# Antibody Fv variants against a DUF1330 domain-containing protein

The target is a DUF1330 domain-containing protein from Pseudomonadota.

Target sequence: MPVLNFSYATIKDSAAFQDYVRKAAELMQNHNIETVVRGTYRTTLRGNEKIRHVTAVFRYPDLENALRFYNSSAYRDLIPLRDAACEMEIQFYDE

Starting Fv, with heavy (HC) and light (LC) chains each numbered sequentially: VH: QVQLVQSGAEVKKPGSSVKVSCKASGGSISYSIVSWVRQAPGQGLEYLGYILPQWDLTNYNEKFKGRVTITADKSTSTAYMELSSLRSEDTAVYYCARVPLLLFPKVTNENVWGQGTMVTVSS VL: DVVMTQSPLSLPVTLGQPASISCRSSQSLVDPYGDTHLNWFQQRPGQSPRRLIYKVSNRDSGVPDRFSGSGSGTDFTLKISRVEAEDVGVYYCMQDLDMRWTFGQGTKLEIK

This is the structural model for those sequences.
Amino acid sequence: MPVLNFSYATIKDSAAFQDYVRKAAELMQNHNIETVVRGTYRTTLRGNEKIRHVTAVFRYPDLENALRFYNSSAYRDLIPLRDAACEMEIQFYDE
Amino acid sequence: QVQLVQSGAEVKKPGSSVKVSCKASGGSISYSIVSWVRQAPGQGLEYLGYILPQWDLTNYNEKFKGRVTITADKSTSTAYMELSSLRSEDTAVYYCARVPLLLFPKVTNENVWGQGTMVTVSS
Amino acid sequence: DVVMTQSPLSLPVTLGQPASISCRSSQSLVDPYGDTHLNWFQQRPGQSPRRLIYKVSNRDSGVPDRFSGSGSGTDFTLKISRVEAEDVGVYYCMQDLDMRWTFGQGTKLEIK
């Protein structure tokens, strides 16, 4: 059953974030991970305003594949760069 | 440090069921893989299945599918394995084991095993 | 189904000498992201199994550096550079490529 990964990031360092995104995207090109959409924050209708905020949605074949990606040695090597670059929330939803 | 403590030894008759508990102390099982393995006397290790307690997602060895049920109670940090329609061949030590999901920084990659639960099936 | 085959199944060794255990899988243990899902376990007499090595060559915390793992794809080796009395027990390789586990038959290490 496909899983949607919703990611939200508040950017701390724009150059580092672009580097993280590029490296993470290269790693995702391995197998069966689809980029559904990327977005840049425009405005809030109800709730808190965001600053320097982006979103992306990815589709994985199943939860096990998504967990394998995020637990991979290659992804874990990116975590210091990610954490220096942004505050990120990562959620999974069934499709 | 996380420790797994299993329920005590059981003696069962053929055709009955057994439910073994596995309680984590010193940590949570919520973001873990909890696996169950058995070892018949003098034999090697045999995988039964796993649970991902956070998502209540299970996977069973096909050999035991239909007889094994694995569950978890996150509030008590306890996993359970129930094996039904017991046969003499099910006599074994049953182990639980836990590996954390390494989704976050600073999570230690520890593989921890329970002490084992002897289940004896005899007439 | 992945089949894990160990050799030797019985390994008598002189105290202080090296030991080597081979493990072969029926298929590659490399996942799409480049990780190789091969683990080594030790079971001392009367005890629960204990993981020594994960992802081919990474020692778990508290595992002495005389234990080392190597290999790739389908062929793997556990080495003990200098066997000590506490190393007596059964050693298993195990694959968890898709989170389901398959164990080798075990290698019984004894001091001769």
């Amino acid at each position: 059953m496909p899983v949607l990964n919703f990611s939200y990031a508040t950017i701390k360092d724009s150059a580092a974030f672009q580097d993280y995104v590029r490296k993470a995207a290269e790693l995702m090109q391995n197998h069966n991970i689809e980029t559904v959409v990327r977005g840049t924050y425009r405005t809030t209708l109800r709730g808190n305003e965001k600053i320097r905020h982006v979103t992306a949605v990815f589709r994985y074949p199943d939860l096990e594949n998504a967990l394998r990606f995020y637990n991979s040695s290659a992804y874990r090597d990116l975590i210091p760069l990610r954490d220096a670059a942004c505050e990120m929330e990562i959620q999974f939803y069934d499709e | 440090q996380v420790q797994l403590v299993q329920s005590g030894a059981e003696v069962k008759k053929p055709g009955s069921s057994v439910k073994v508990s596995c309680k984590a102390s010193g940590g949570s099982i919520s973001y873990s893989i909890v696996s169950w393995v058995r070892q018949a006397p003098g034999q090697g290790l045999e995988y039964l299945g796993y649970i991902l307690p956070q998502w209540d997602l299970t996977n069973y060895n096909e050999k035991f599918k239909g007889r094994v049920t694995i569950t978890a109670d996150k509030s008590t940090s306890t996993a359970y394995m129930e094996l039904s329609s017991l046969r003499s061949e099910d006599t074994a030590v049953y182990y639980c084991a836990r590996v954390p999901l390494l989704l976050f920084p600073k999570v230690t990659n520890e593989n921890v095993w329970g002490q084992g639960t002897m289940v004896t099936v005899s007439s | 189904d992945v089949v894990m085959t160990q050799s030797p199944l019985s390994l008598p060794v002189t105290l202080g000498q090296p030991a080597s255990i081979s493990c072969r899988s029926s298929q590659s243990l490399v996942d799409p992201y480049g990780d190789t899902h091969l683990n080594w376990f030790q079971q001392r007499p009367g005890q629960s199994p204990r993981r020594l090595i994960y992802k081919v060559s990474n020692r778990d915390s508290g595992v002495p550096d005389r234990f080392s793992g190597s290999g790739s794809g389908t062929d793997f080796t556990l080495k003990i550079s200098r066997v000590e009395a506490e190393d007596v027990g059964v050693y298993y390789c195990m694959q968890d490529l898709d989170m389901r586990w398959t164990f080798g038959q075990g290698t019984k290490l004894e001091i001769k």

All structures and effects on binding here are computed predictions, not measurements.

## Round 1

The first swap is HC L52I, in CDR-H2, where Leu52 only grazes target Leu67. On this prediction, the swap would make binding stronger, and the variant becomes the baseline. Ile52 makes similarly slight contact with Leu67, so the contacts do not explain the gain.

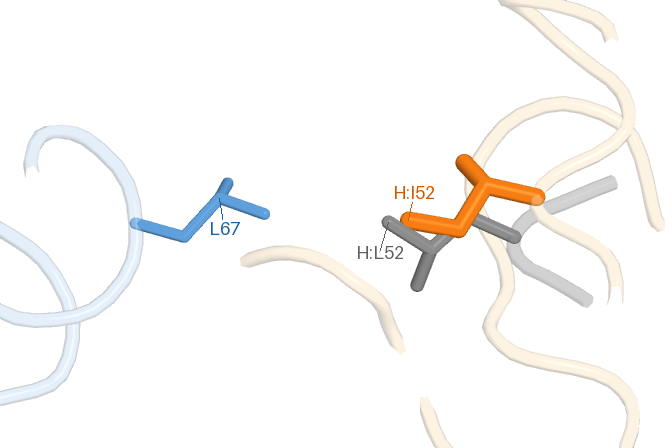
HC L52I beside target Leu67, with the old side chain gray, the new one orange and the target blue. In every panel, a dashed line is a polar contact in that particular model; only those that persist from model to model count as bonds in the text.

## Round 2

HC P105W is paired with LC K55T. HC Pro105 rests against target Ile79, and LC Lys55 hydrogen-bonds to the backbone of target Asn71. In the model, the pair appears to compromise binding severely and is dropped. No reliable pose emerges, so the two effects cannot be traced or separated.

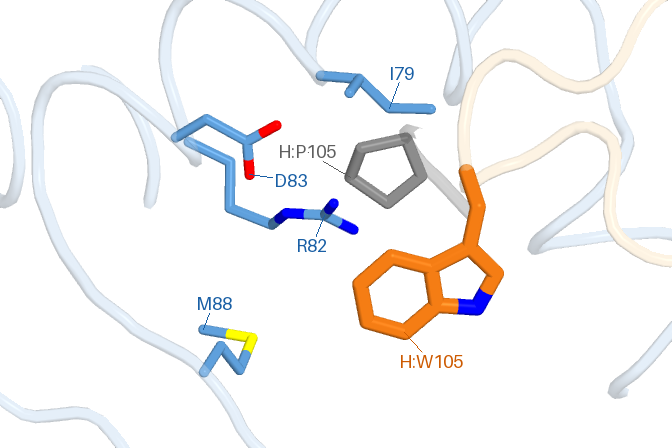
HC P105W with target Ile79, Arg82, Asp83 and Met88.

## Round 3

This round combines HC W55F and LC D98N. HC Trp55 lies against target Leu63, Leu67 and Phe92, while LC Asp98 hardly reaches target Glu64 and Arg68. Predicted binding improves, and both swaps enter the baseline.

HC Phe55 keeps the leucine contacts, LC Asn98 hydrogen-bonds to target Arg68, and LC Arg100 gains a salt bridge to target Glu64. Removing a negative charge near Glu64 may favor that bridge, although neither swap is tested alone.

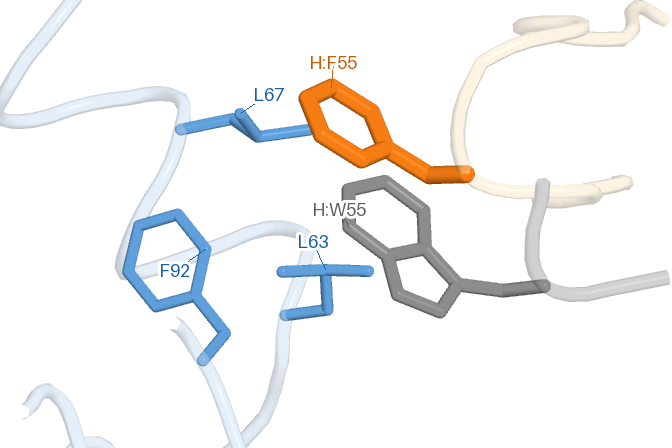
HC W55F with target Leu63, Leu67 and Phe92.

## Round 4

The swaps are HC L102S, HC P105Y and LC K55S. HC Leu102 packs against target Arg76 and bonds through its backbone to target Asn71. HC Pro105 meets target Ile79, and LC Lys55 now hydrogen-bonds to target Ser73. Modelled binding deteriorates sharply, so the baseline stands.

HC Ser102 only brushes Arg76, the other new residues find no stable partner, and HC Val107 loses its backbone bond to Arg76. These losses probably add up.

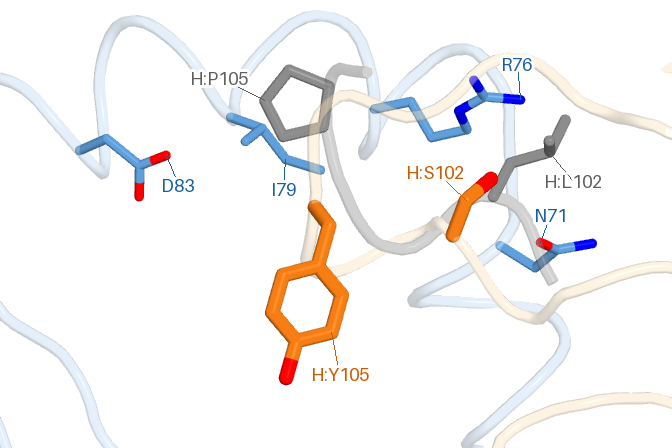
HC L102S and P105Y with target Asn71, Arg76, Ile79 and Asp83.

## Round 5

HC L102D accompanies LC Y33R and M99F. HC Leu102 contacts target Asn71 and Arg76, and LC Met99 touches target Glu64. LC Tyr33, in CDR-L1, nestles among target Leu27, His31, Arg68, Phe69 and Ser72. For this binder, the set is predicted to hinder binding greatly and is discarded.

The variant cannot be placed with confidence. Putting charges where uncharged side chains were packed is one possible cause.

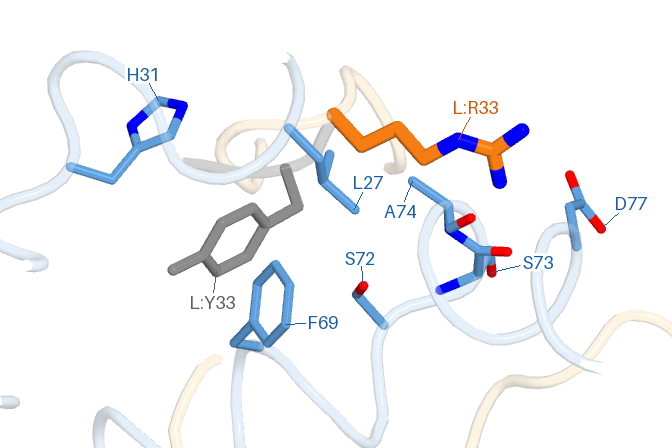
LC Y33R, laid onto the earlier design's pose, with target residues including Leu27, His31, Phe69 and Ser72.

## Round 6

HC F55L replaces the ring that sits on target Leu63 and Leu67. By prediction it is likely a wash, and the baseline keeps Phe55. HC Leu55 retains only the Leu67 contact, which suggests that a medium-sized hydrophobic side chain is enough here.

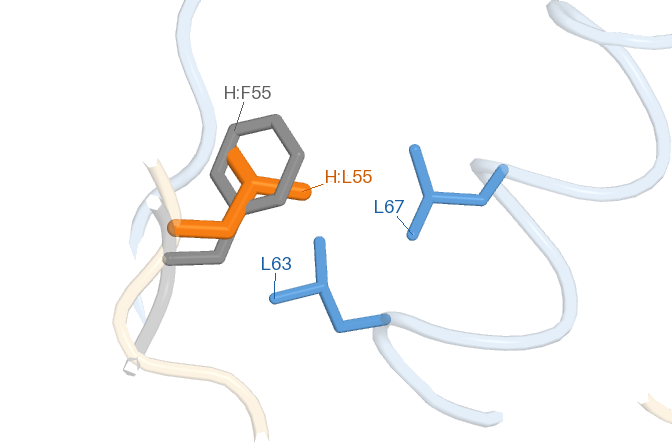
HC F55L with target Leu63 and Leu67.

## Round 7

LC P32S, Y33D and N98D come together. Pro32 touches target His31 and bonds to it through the backbone, Tyr33 fills the adjoining site, and Asn98 hydrogen-bonds to target Arg68. On this prediction, the swaps would weaken binding, and none is kept.

LC Ser32 bonds to target Asn30 and His31, and LC Asp98 forms a salt bridge with Arg68. LC Asp33 reaches only target His31 and Ala74. The new polar contacts apparently cannot replace the ring's broad packing.

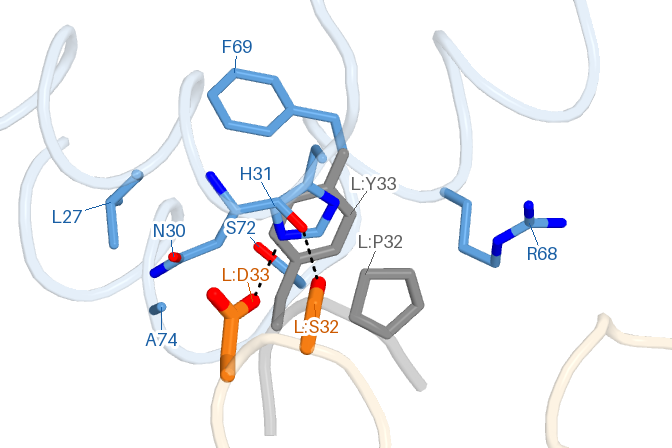
LC Y33D and P32S with target residues including Asn30, His31, Arg68 and Ala74.

## Round 8

LC Y33D alone removes the ring from among target Leu27, His31, Arg68, Phe69 and Ser72. As computed, it appears to compromise binding, so Tyr33 stays.

LC Asp33 hydrogen-bonds to target His31 and touches target Ala74, while nearby LC Asp35 loses its bonds to target Ser73. This isolates a cost at LC position 33, probably because a short, charged side chain covers this partly hydrophobic surface poorly.

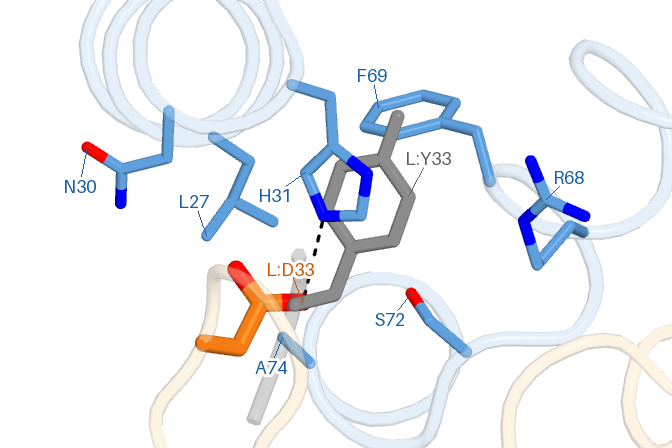
LC Y33D with target residues including Leu27, His31, Phe69 and Ala74.

## Round 9

LC Y33S is joined by LC K55A. Tyr33 occupies its site around target Phe69, and Lys55 bonds to target Ser73. Predicted binding worsens, leaving the baseline unchanged.

LC Ser33 offers just a hydrogen bond to target His31, and LC Ala55 has no lasting contact. The result fits a need for bulk at position 33, though losing the lysine may contribute.

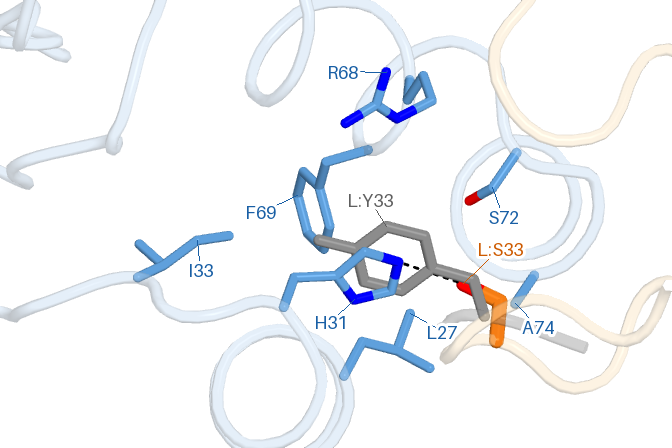
LC Y33S with target residues including Leu27, His31, Arg68 and Phe69.

## Round 10

This round makes HC F55G, HC L101I and LC R100K. HC Phe55 covers target Leu63 and Leu67, HC Leu101 skims target Asn71, and LC Arg100 pairs with target Glu64. Computed binding deteriorates greatly, and the swaps are set aside.

HC Ile101 reaches Leu67, but HC Gly55 scarcely meets Leu63 and LC Lys100 does not sustain the salt bridge. Both lost packing and lost charge pairing plausibly matter.

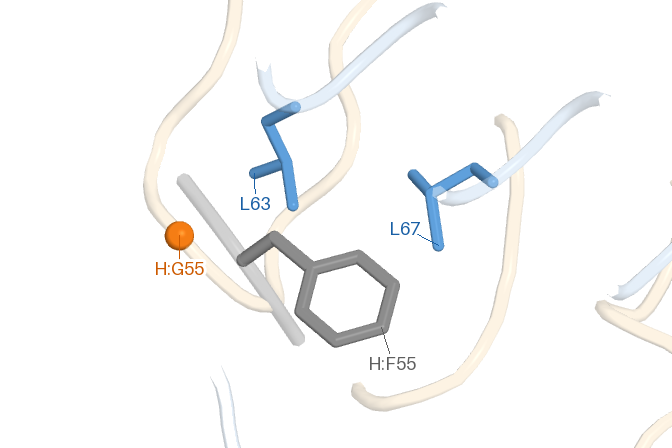
HC F55G with target Leu63 and Leu67.

## Round 11

HC L103V is tested with LC L97W. HC Leu103 leans on target Tyr70, and LC Leu97 lightly touches target Arg68. For this binder, the pair is expected to hinder binding and is not carried forward.

HC Val103 still meets Tyr70, and LC Trp97 packs against Arg68. The contacts give no clear reason for the decline.

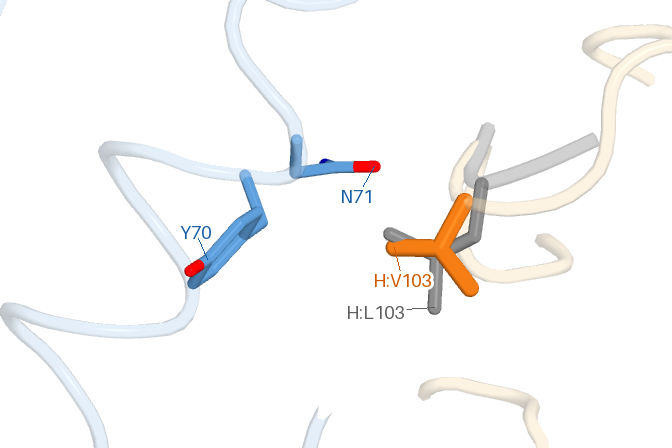
HC L103V with target Tyr70 and Asn71.

## Round 12

The swaps are LC P32S, Y33D and R100K. Pro32 and Tyr33 cover the patch around target His31, and Arg100 bridges to target Glu64. In the model they are likely a major setback, and the baseline remains.

LC Ser32 and Asp33 behave much as in round 7, while LC Lys100 again lacks a steady partner. The larger drop here hints that lysine's charge cannot stand in for arginine's reach and forked head group.

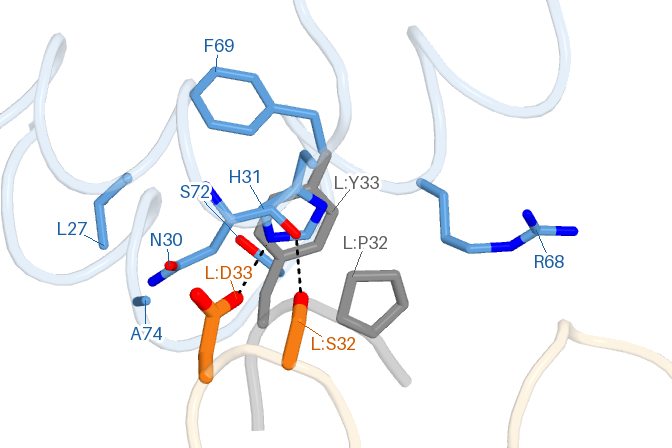
LC Y33D and P32S with target residues including Asn30, His31, Phe69 and Ala74.

## Round 13

HC L102Q and V107S are combined with LC M99F. HC Leu102 contacts target Asn71 and Arg76, the HC Val107 backbone bonds to Arg76, and LC Met99 lies against target Glu64. On this prediction, the swaps would strengthen binding, and all three join the baseline.

HC Gln102 keeps leucine's contacts and adds a hydrogen bond to Arg76, while HC Ser107 preserves the backbone bond. LC Phe99 spreads across target Glu64, Leu67 and Arg68. The added bond, the wider packing or both may account for the gain.

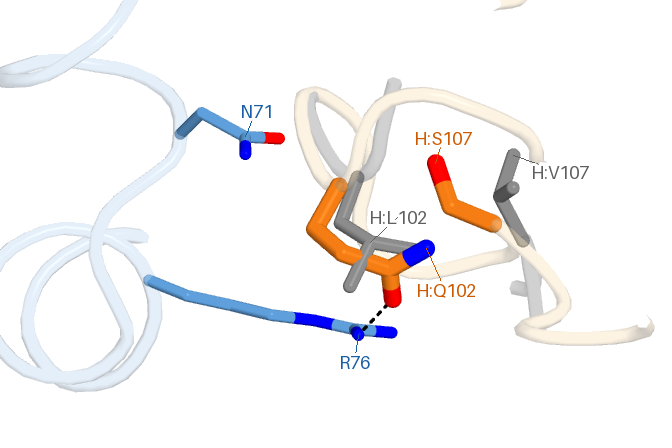
HC L102Q and V107S with target Asn71 and Arg76.

## Round 14

LC D35E is paired with LC R100E. Asp35 bonds to the backbone and side chain of target Ser73, and Arg100 pairs with target Glu64. In the model, the pair appears to compromise binding badly and is dropped.

LC Glu35 preserves the Ser73 contacts, whereas LC Glu100 makes no stable contact. The charge reversal is the likelier cause, since it removes the salt bridge and could repel Glu64.

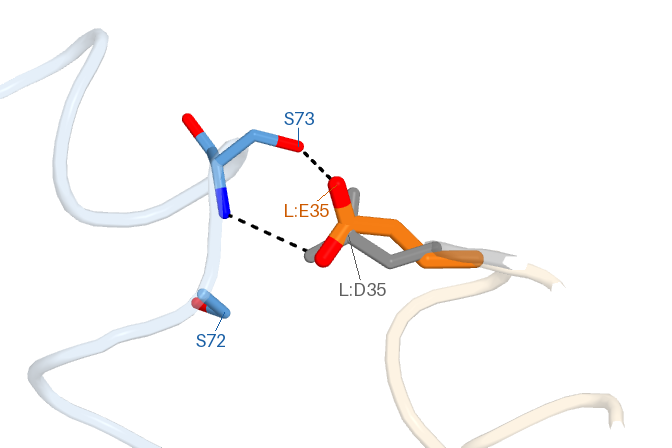
LC D35E with target Ser72 and Ser73.

## Round 15

HC F55A and S107P accompany LC D35S. HC Phe55 sits on target Leu63 and Leu67, the HC Ser107 backbone bonds to target Arg76, and LC Asp35 holds target Ser73. Predicted binding worsens, and the baseline is retained.

HC Ala55 hardly reaches the leucines, HC Pro107 touches Arg76 without the backbone bond, and LC Ser35 bonds only to the Ser73 side chain. Any of these changes could contribute.

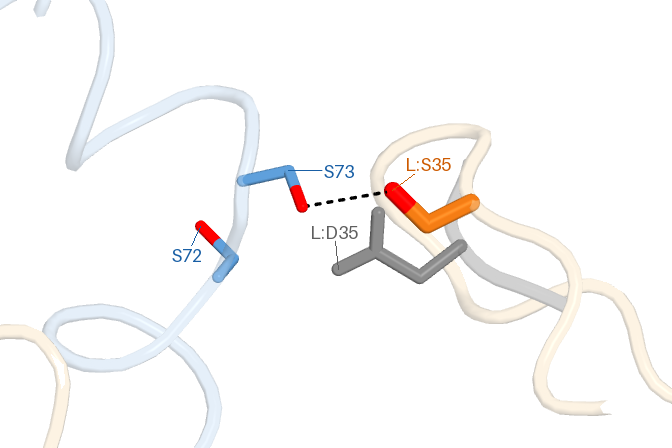
LC D35S with target Ser72 and Ser73.

## The resulting design

The round 13 variant is the best overall. It carries HC L52I, W55F, L102Q and V107S with LC D98N and M99F. Its interface is modelled with confidence, and its predicted binding is far better than that of the starting Fv.

Final sequence: VH: QVQLVQSGAEVKKPGSSVKVSCKASGGSISYSIVSWVRQAPGQGLEYLGYIIPQFDLTNYNEKFKGRVTITADKSTSTAYMELSSLRSEDTAVYYCARVPLQLFPKSTNENVWGQGTMVTVSS VL: DVVMTQSPLSLPVTLGQPASISCRSSQSLVDPYGDTHLNWFQQRPGQSPRRLIYKVSNRDSGVPDRFSGSGSGTDFTLKISRVEAEDVGVYYCMQDLNFRWTFGQGTKLEIK

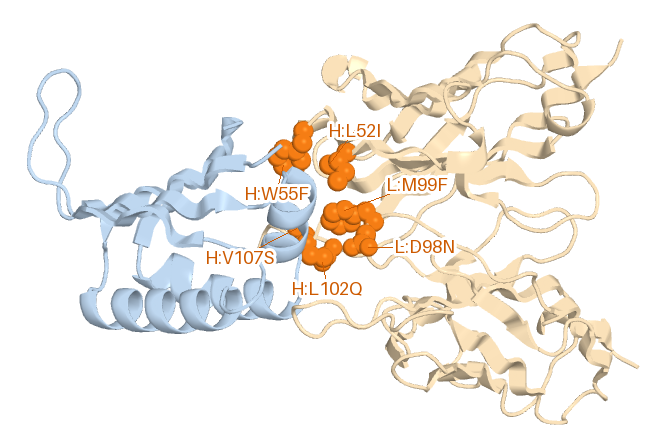
The whole final complex, with the target pale blue, the binder pale orange and side chains that differ from the start as orange spheres.

## What the target wants from a binder

On the light chain, the predictions favor a large aromatic residue at LC 33, packed among target His31, Arg68, Phe69 and Ser72. They also favor arginine at LC 100 opposite target Glu64, which HC Tyr50 hydrogen-bonds as well. In the preferred design, LC Asn98 and Phe99 engage target Arg68, while LC Asp35 and Lys55 supply hydrogen bonds to target Ser73.

On the heavy chain, they favor a hydrophobic side chain at HC 55 against target Leu67, with phenylalanine and leucine about equal. HC Leu103 covers target Tyr70, and glutamine at HC 102 seems long enough both to pack against target Arg76 and to bond with it.

The predictions argue against small polar residues at LC 33, lysine or glutamate at LC 100, and very small residues at HC 55. Short polar residues at HC 102, bulky rings in place of HC Pro105 and removal of LC Lys55 also occur only in variants with poorer predicted binding. Apart from LC Y33D, these cautions rest on combined swaps and remain inferences.